Target, a PAS domain-containing protein: MSNLATPAFLVGLDGTLVFYNEAAAELLGVGFEEAGPMAAEEWAGRFDPVGIEGEDVPLDELPLGIALIEGRPAHRALRIRAATGEVQTIEATAFPIVGHEGRSGAIAIFWSVAS

Starting design, a 72-residue minibinder: SDLLESFIDFLKEYGDVPKNHEQLKQMSEAFREIFHKVSDDKKDLKKIDKAVEKAEKDPDFTVDDLINFLTN

The predicted pose of the binder on its target:
């Protein structure tokens, strides 16, 4: 399905998921039209991101955390749990949205990595 | 705009993140969807739409081509 977008999040400065595409909805288990914006603790709890060895990753070491806190792009591999219960390895990338009045949020994208 | 510039800066630093042309297309489409959700800049929207079209039509379209297209 060559025209499908990769899963993508748009978050505000407080981590609220203010938009996500249909590919990301599959991972979260609910479409954006149905759920609307989602608080950080909710989507992080559903996603349950950890390192590829299963290690805990502090929020400020996750790509979205780095983008929001340090204001720079970041990329790393992570494990997440899809709404199906499946644990997947993904490559997550995030970058801040920077405007005239400073940062306004961040974007993350991710791909599933073949095992 | 700020969104487009942020995307360009990301591509310059992490241009090797898409491992193949399929991932480049998928990433480009994801950014297009976000642009259309949050931007009212008609020029930026036209640029990203055209960039996605080029990526879909040209299997040799690279991240460097994308950066050059969006910058001009």

The site was a largely hydrophobic strand surface of the target, including Phe19, Phe95, Ile107 and Trp111, bordered by Asn21 and Glu91. The binder covered it with helices 1 and 2. All structures and binding outcomes here were computed, and none was measured experimentally. Each variant was made from and compared with the parent sequence, the best design at that point. Mutated positions always belong to the binder.

## Variant 1

Asparagine was put in place of Asp2, which touched target Gly99 from helix 1. Introduced into this binder, the mutation was neutral for predicted binding and was not kept. Asn2 also reached target Val98, and the charge appeared dispensable.

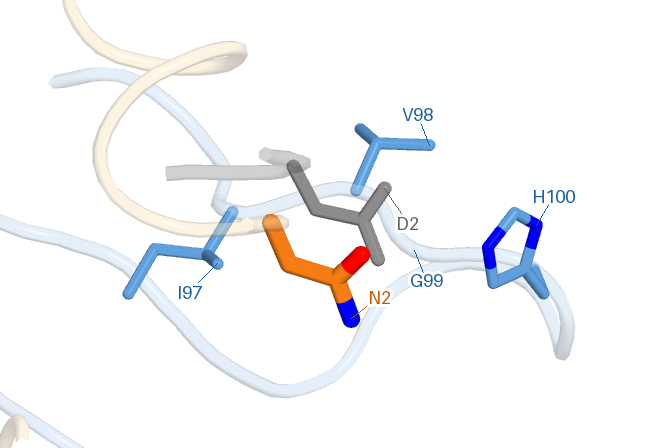
Asparagine (orange) in place of Asp2 (gray), near target Val98 and Gly99 (blue). Throughout, dashed lines are the polar contacts of just the one model drawn; the text counts only contacts that most of the models share.

## Variant 2

Lysine went in place of Glu33, a helix 2 residue hydrogen-bonded to target Asn21. With it, the binder was predicted to fall far short of the parent sequence. No reliable pose emerged. Losing the hydrogen-bond acceptor or reversing the charge may have been responsible.

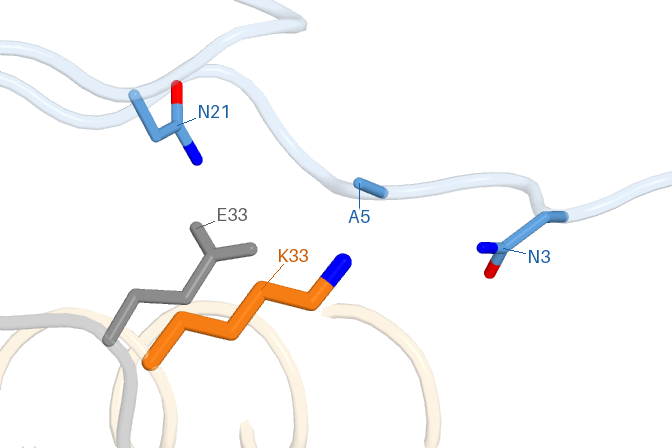
Lysine in place of Glu33, near target Asn21.

## Variant 3

Valine was put in place of Lys37, which lay against target Phe19 from helix 2. This variant was predicted to bind about equally well and was not kept. Val37 preserved the contact, suggesting that either aliphatic surface sufficed, although binder Gln26 lost its hydrogen bond to target Trp111.

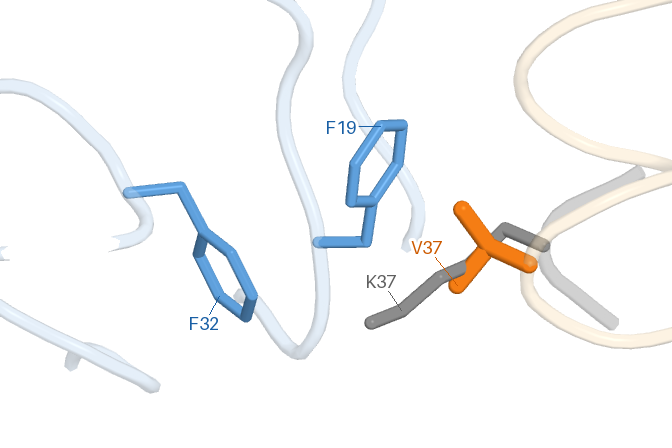
Valine in place of Lys37, near target Phe19 and Phe32.

## Variant 4

This variant had aspartate in place of Tyr14, arginine in place of Glu33 and glutamine in place of Glu56. Tyr14 had contacted target Pro73, Ala74 and His75, Glu33 had bonded to target Asn21, and Glu56 had grazed target Asn3. Predicted association was strongly disfavored relative to the parent sequence. The binder could not be placed reliably, echoing the earlier charge reversal at position 33, though losing the tyrosine ring may also have mattered.

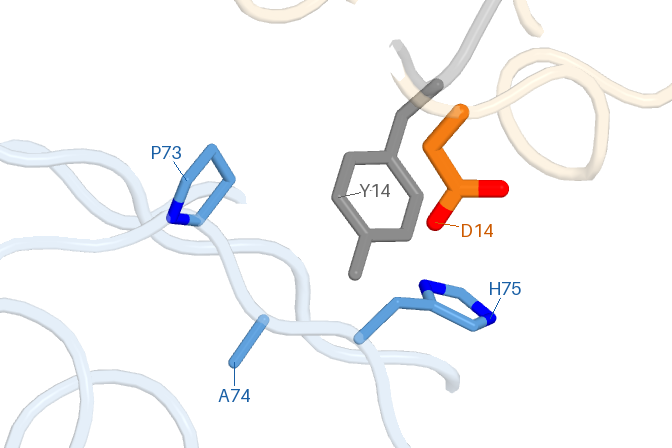
Aspartate in place of Tyr14, near target Pro73, Ala74 and His75.

## Variant 5

Isoleucine went in place of Pro18, arginine in place of Gln23 and valine in place of Glu29. Loop residue Pro18 had no lasting contact, while Gln23 and Glu29 in helix 2 touched target Trp111 and Ala5, respectively. The predicted result was an improvement in binding, and this became the parent sequence. Arg23 retained target Trp111 and added a salt bridge to target Glu91, Val29 offered target Ala5 a nonpolar partner, and Ile18 made no steady contact. The salt bridge plausibly helped, but no mutation was tested alone.

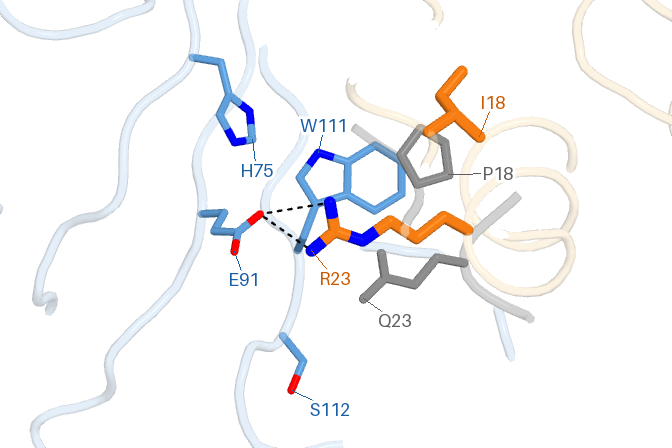
Arginine in place of Gln23 and isoleucine in place of Pro18, with target Glu91 and Trp111.

## Variant 6

Asparagine in place of Asp2, beside target Gly99, was combined with lysine in place of Asp64, a helix 4 residue outside the interface. What the pair did to predicted binding was improve it, and both were carried forward. Neither position changed partners and Asn2 alone had been neutral, so the contacts did not explain the gain.

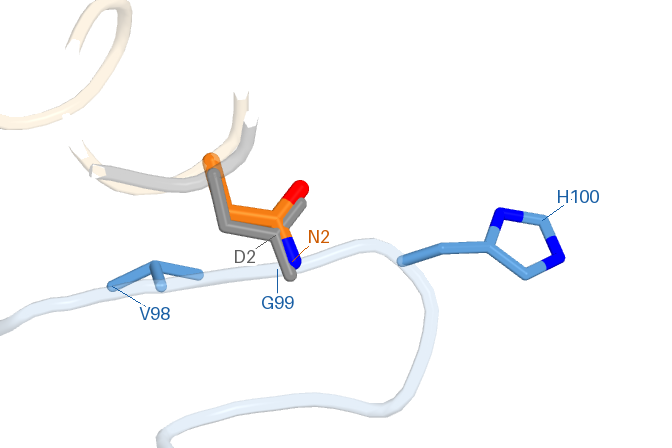
Asparagine in place of Asp2, near target Gly99.

## Variant 7

Asparagine went in place of Asp9, a helix 1 residue without a persistent target contact. The mutation was neutral for predicted binding and was not kept. Asn9 also stayed unengaged, which probably explained the tolerance.

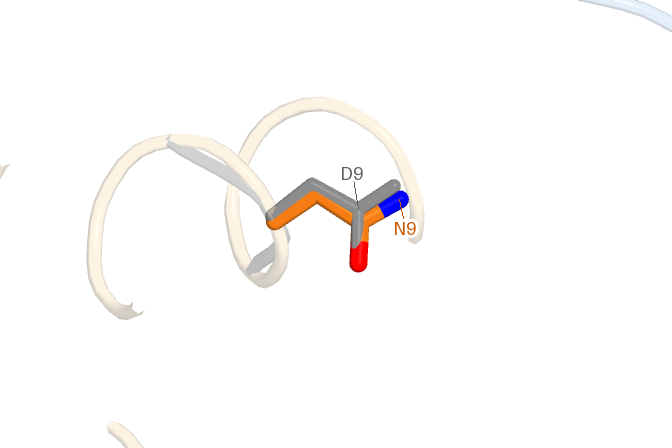
Asparagine in place of Asp9, with no target residue nearby.

## Variant 8

Three reversions put aspartate in place of Asn2, glutamine in place of Arg23 and glutamate in place of Val29. The outgoing residues had contacted target Gly99, Glu91 with Trp111, and Ala5, respectively. With these reversions, the binder was predicted to underperform the parent sequence. The position 23 salt bridge disappeared while the packing partners remained. That loss, or the added negative charge, may have outweighed contacts gained elsewhere.

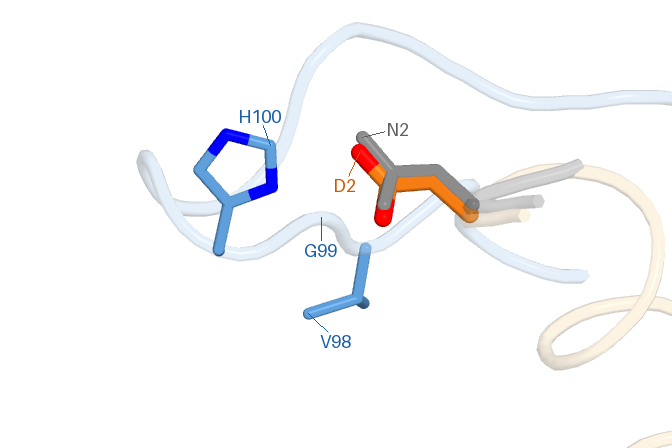
Aspartate in place of Asn2, near target Val98 and Gly99.

## Variant 9

Histidine went in place of both Asn2 and Phe7, and proline in place of Val38. These had touched target Gly99, Phe95 (marginally) and Leu10, respectively. The variant was predicted to bind far worse. The histidines kept those contacts, but Pro38 left target Leu10, binder Gln26 lost its backbone hydrogen bond to target Thr6, and binder Phe31 left target Phe95. Proline may have distorted helix 2, though its effect was not isolated.

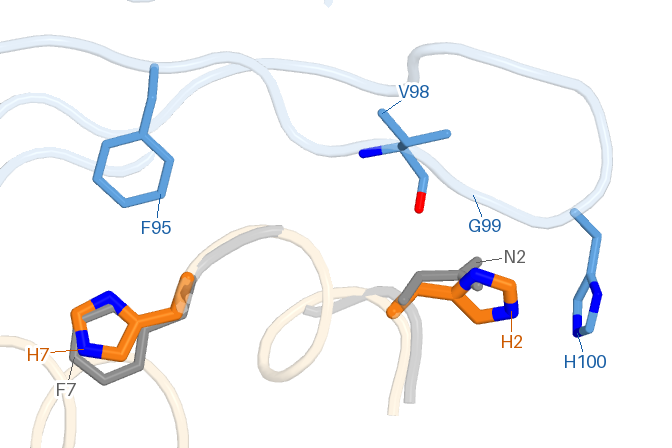
Histidine in place of Asn2 and Phe7, near target Gly99 and Phe95.

## Variant 10

Isoleucine was put in place of Ser6, which hydrogen-bonded from helix 1 to the backbone of target Val98. For this binder, predicted association was strongly disfavored. Ile6 rested against target Phe95, Pro96 and Ile97, but the hydrogen bond was gone and binder Asn2 left target Gly99. Extra nonpolar bulk apparently could not replace a small polar anchor.

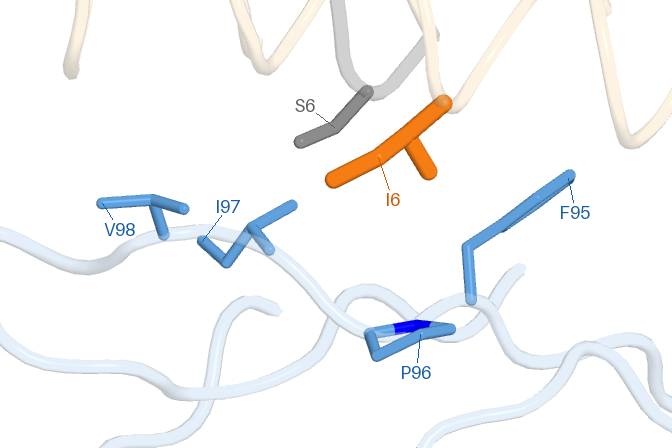
Isoleucine in place of Ser6, near target Phe95 through Val98.

## Variant 11

Asparagine went in place of Phe31, which pressed from helix 2 onto target Phe95, Ile107 and Ile109. The expected result was a large loss of binding. Asn31 only skimmed these residues, probably being too short and polar for the hydrophobic patch, and binder Ser6 shifted its hydrogen bond from target Val98 to Pro96.

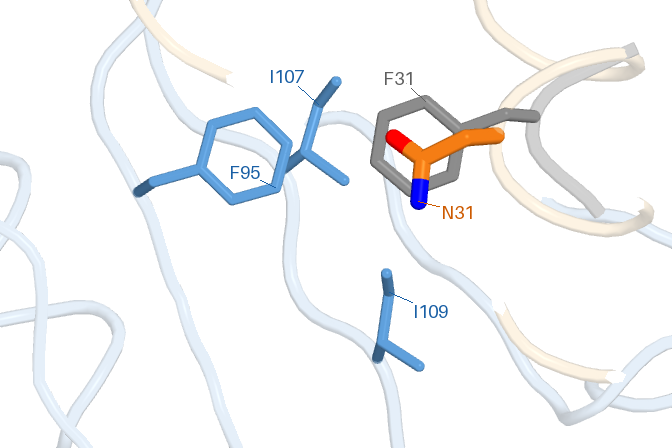
Asparagine in place of Phe31, near target Phe95, Ile107 and Ile109.

## Variant 12

Helix 1 received aspartate in place of Asn2, aspartate in place of Glu13 and proline in place of Tyr14. These had touched target Gly99, Pro73, and Pro73 through His75, respectively. Together the mutations reduced predicted binding. Asp2 added target Val98, but positions 13 and 14 both disengaged, possibly because proline removed the ring and disturbed the helix.

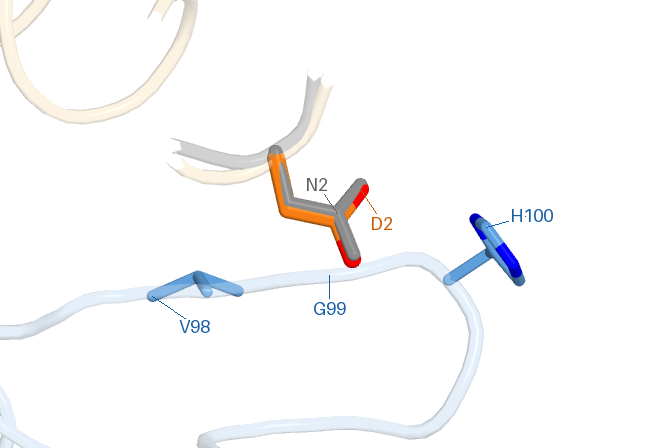
Aspartate in place of Asn2, near target Val98 and Gly99.

## Variant 13

Leucine went in place of Met27, Val29 and Val38, which contacted target Ile109 with Trp111, Ala5, and Leu10, respectively. Introduced together, the mutations were a setback for predicted binding. All those contacts persisted and Leu29 added target Asn3 and Leu4, while binder Lys37 left target Phe32. The contacts offered no clear explanation.

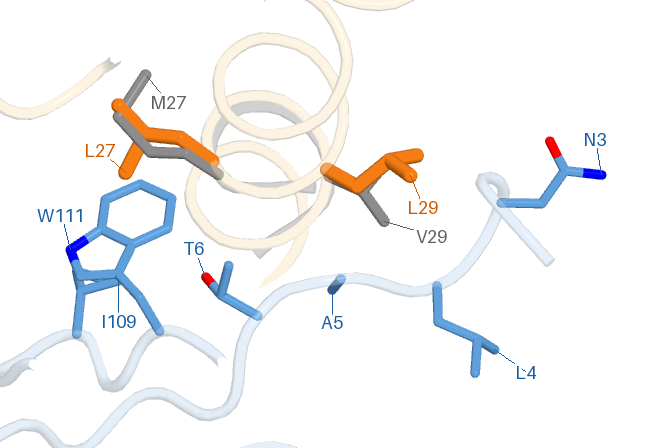
Leucine in place of Met27 and Val29, near target Ala5, Ile109 and Trp111.

## Variant 14

Isoleucine was put in place of Phe31, the ring lying on target Phe95, Ile107 and Ile109. With it, the binder was predicted to outperform the parent sequence, which it replaced. Ile31 kept target Phe95 and Ile107, while binder Phe7 gained contact with target Phe95 and binder Phe10 with target Pro73. A smaller side chain that, unlike asparagine, remained hydrophobic may have let helix 1 settle closer.

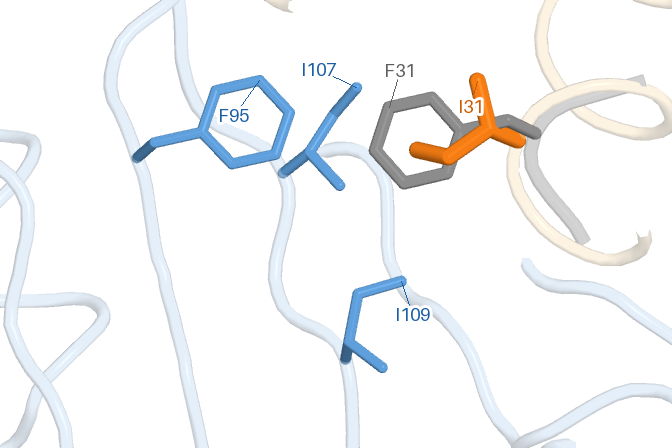
Isoleucine in place of Phe31, near target Phe95, Ile107 and Ile109.

## Variant 15

This variant had phenylalanine in place of Tyr14, valine in place of Lys25 and methionine in place of Val38. Tyr14 had touched target Pro73 and Ala74, Lys25 had no steady partner, and Val38 had touched target Leu10. Predicted binding was about the same, and the parent sequence stood. Phe14 added target His75, Met38 kept target Leu10 and Val25 stayed unengaged, consistent with a largely preserved interface.

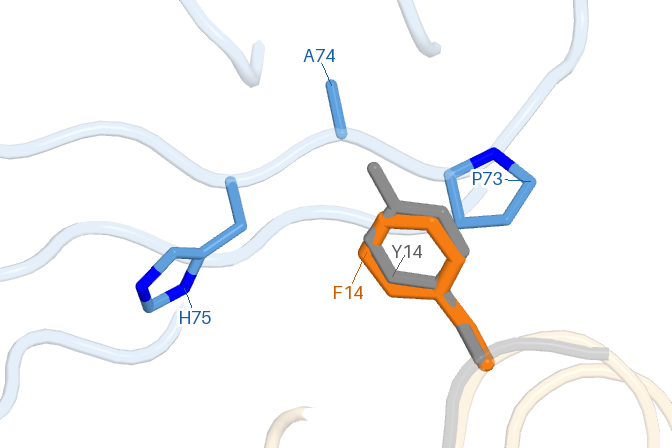
Phenylalanine in place of Tyr14, near target Pro73, Ala74 and His75.

## Variant 16

Phenylalanine in place of Tyr14, beside target Pro73 and Ala74, was paired with lysine in place of Glu56, which had no stable contact from helix 3. Predicted association was on par with the parent sequence, and neither was kept. Phe14 added target His75 and Thr93, and Lys56 reached target Asn3, apparently to little net effect.

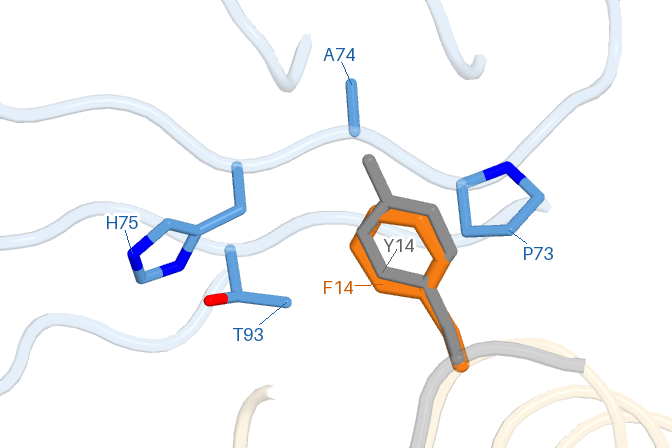
Phenylalanine in place of Tyr14, near target Pro73, His75 and Thr93.

## Variant 17

Phenylalanine in place of Tyr14 was tested alone at the contact with target Pro73 and Ala74. The expected result was essentially no change in binding, so tyrosine stayed. Phe14 held both contacts and added target His75, suggesting that the hydroxyl was dispensable.

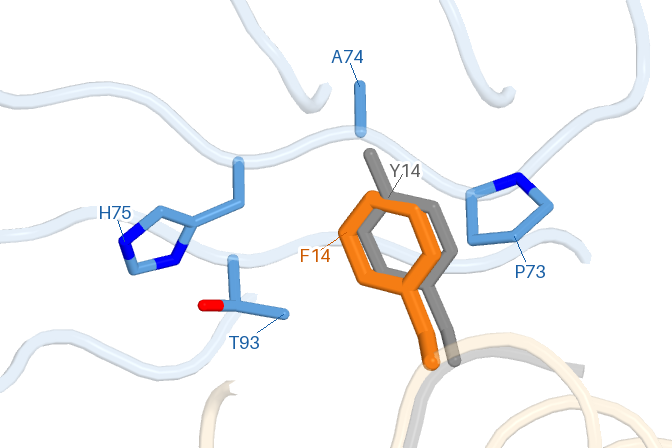
Phenylalanine in place of Tyr14, near target Pro73, Ala74 and His75.

## Variant 18

Glutamine went in place of Glu13, which grazed target Pro73, and phenylalanine in place of Ile31, which sat on target Phe95 and Ile107. The pair reduced predicted binding and was not kept. Gln13 engaged target Pro73 and Phe31 kept both partners, but the contacts that binder Phe7 and Phe10 had gained in variant 14 were lost. This fitted a ring that holds helix 1 away, although Gln13 could also have contributed.

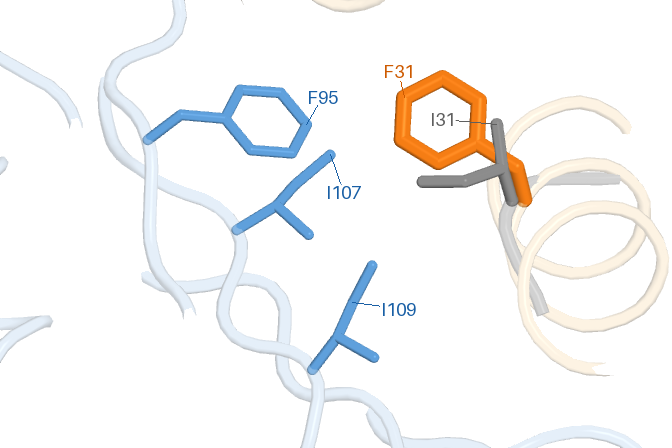
Phenylalanine in place of Ile31, near target Phe95, Ile107 and Ile109.

## Resulting design

The best design was variant 14: SNLLESFIDFLKEYGDVIKNHERLKQMSVAIREIFHKVSDDKKDLKKIDKAVEKAEKDPDFTVKDLINFLTN

It differed from the start by Asn2, Ile18, Arg23, Val29, Ile31 and Lys64. Its interface was modelled with confidence, and its predicted binding was far better than that of the starting design.

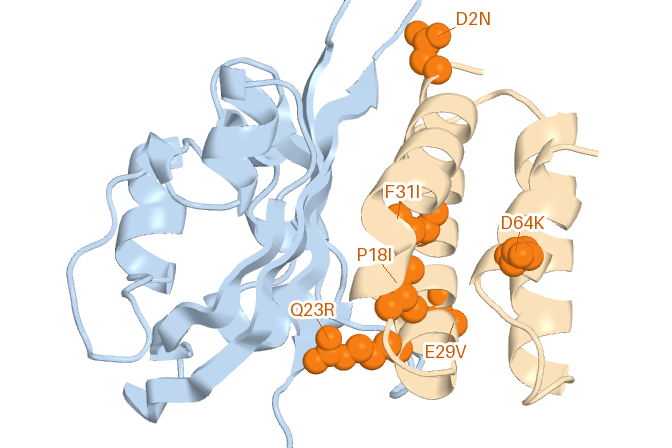
The final complex, with the target pale blue, the binder pale orange and the mutated side chains as orange spheres.

The predictions favored a hydrophobic center, with binder Phe7, Phe10, Ile31 and Ile34 covering target Phe95, Ile107 and Phe19, and isoleucine preferred to phenylalanine at position 31. Around it they favored specific polar partners: binder Ser6 for the target Val98 backbone, binder Glu33 for target Asn21, and probably binder Arg23, alongside Lys19, for target Glu91. Position 14 accepted either tyrosine or phenylalanine, and position 37 lysine or valine. The predictions argued against asparagine at 31, isoleucine at 6 and a positive charge at 33. Prolines in the contacting helices also appeared unfavorable, although they were tested only alongside other mutations.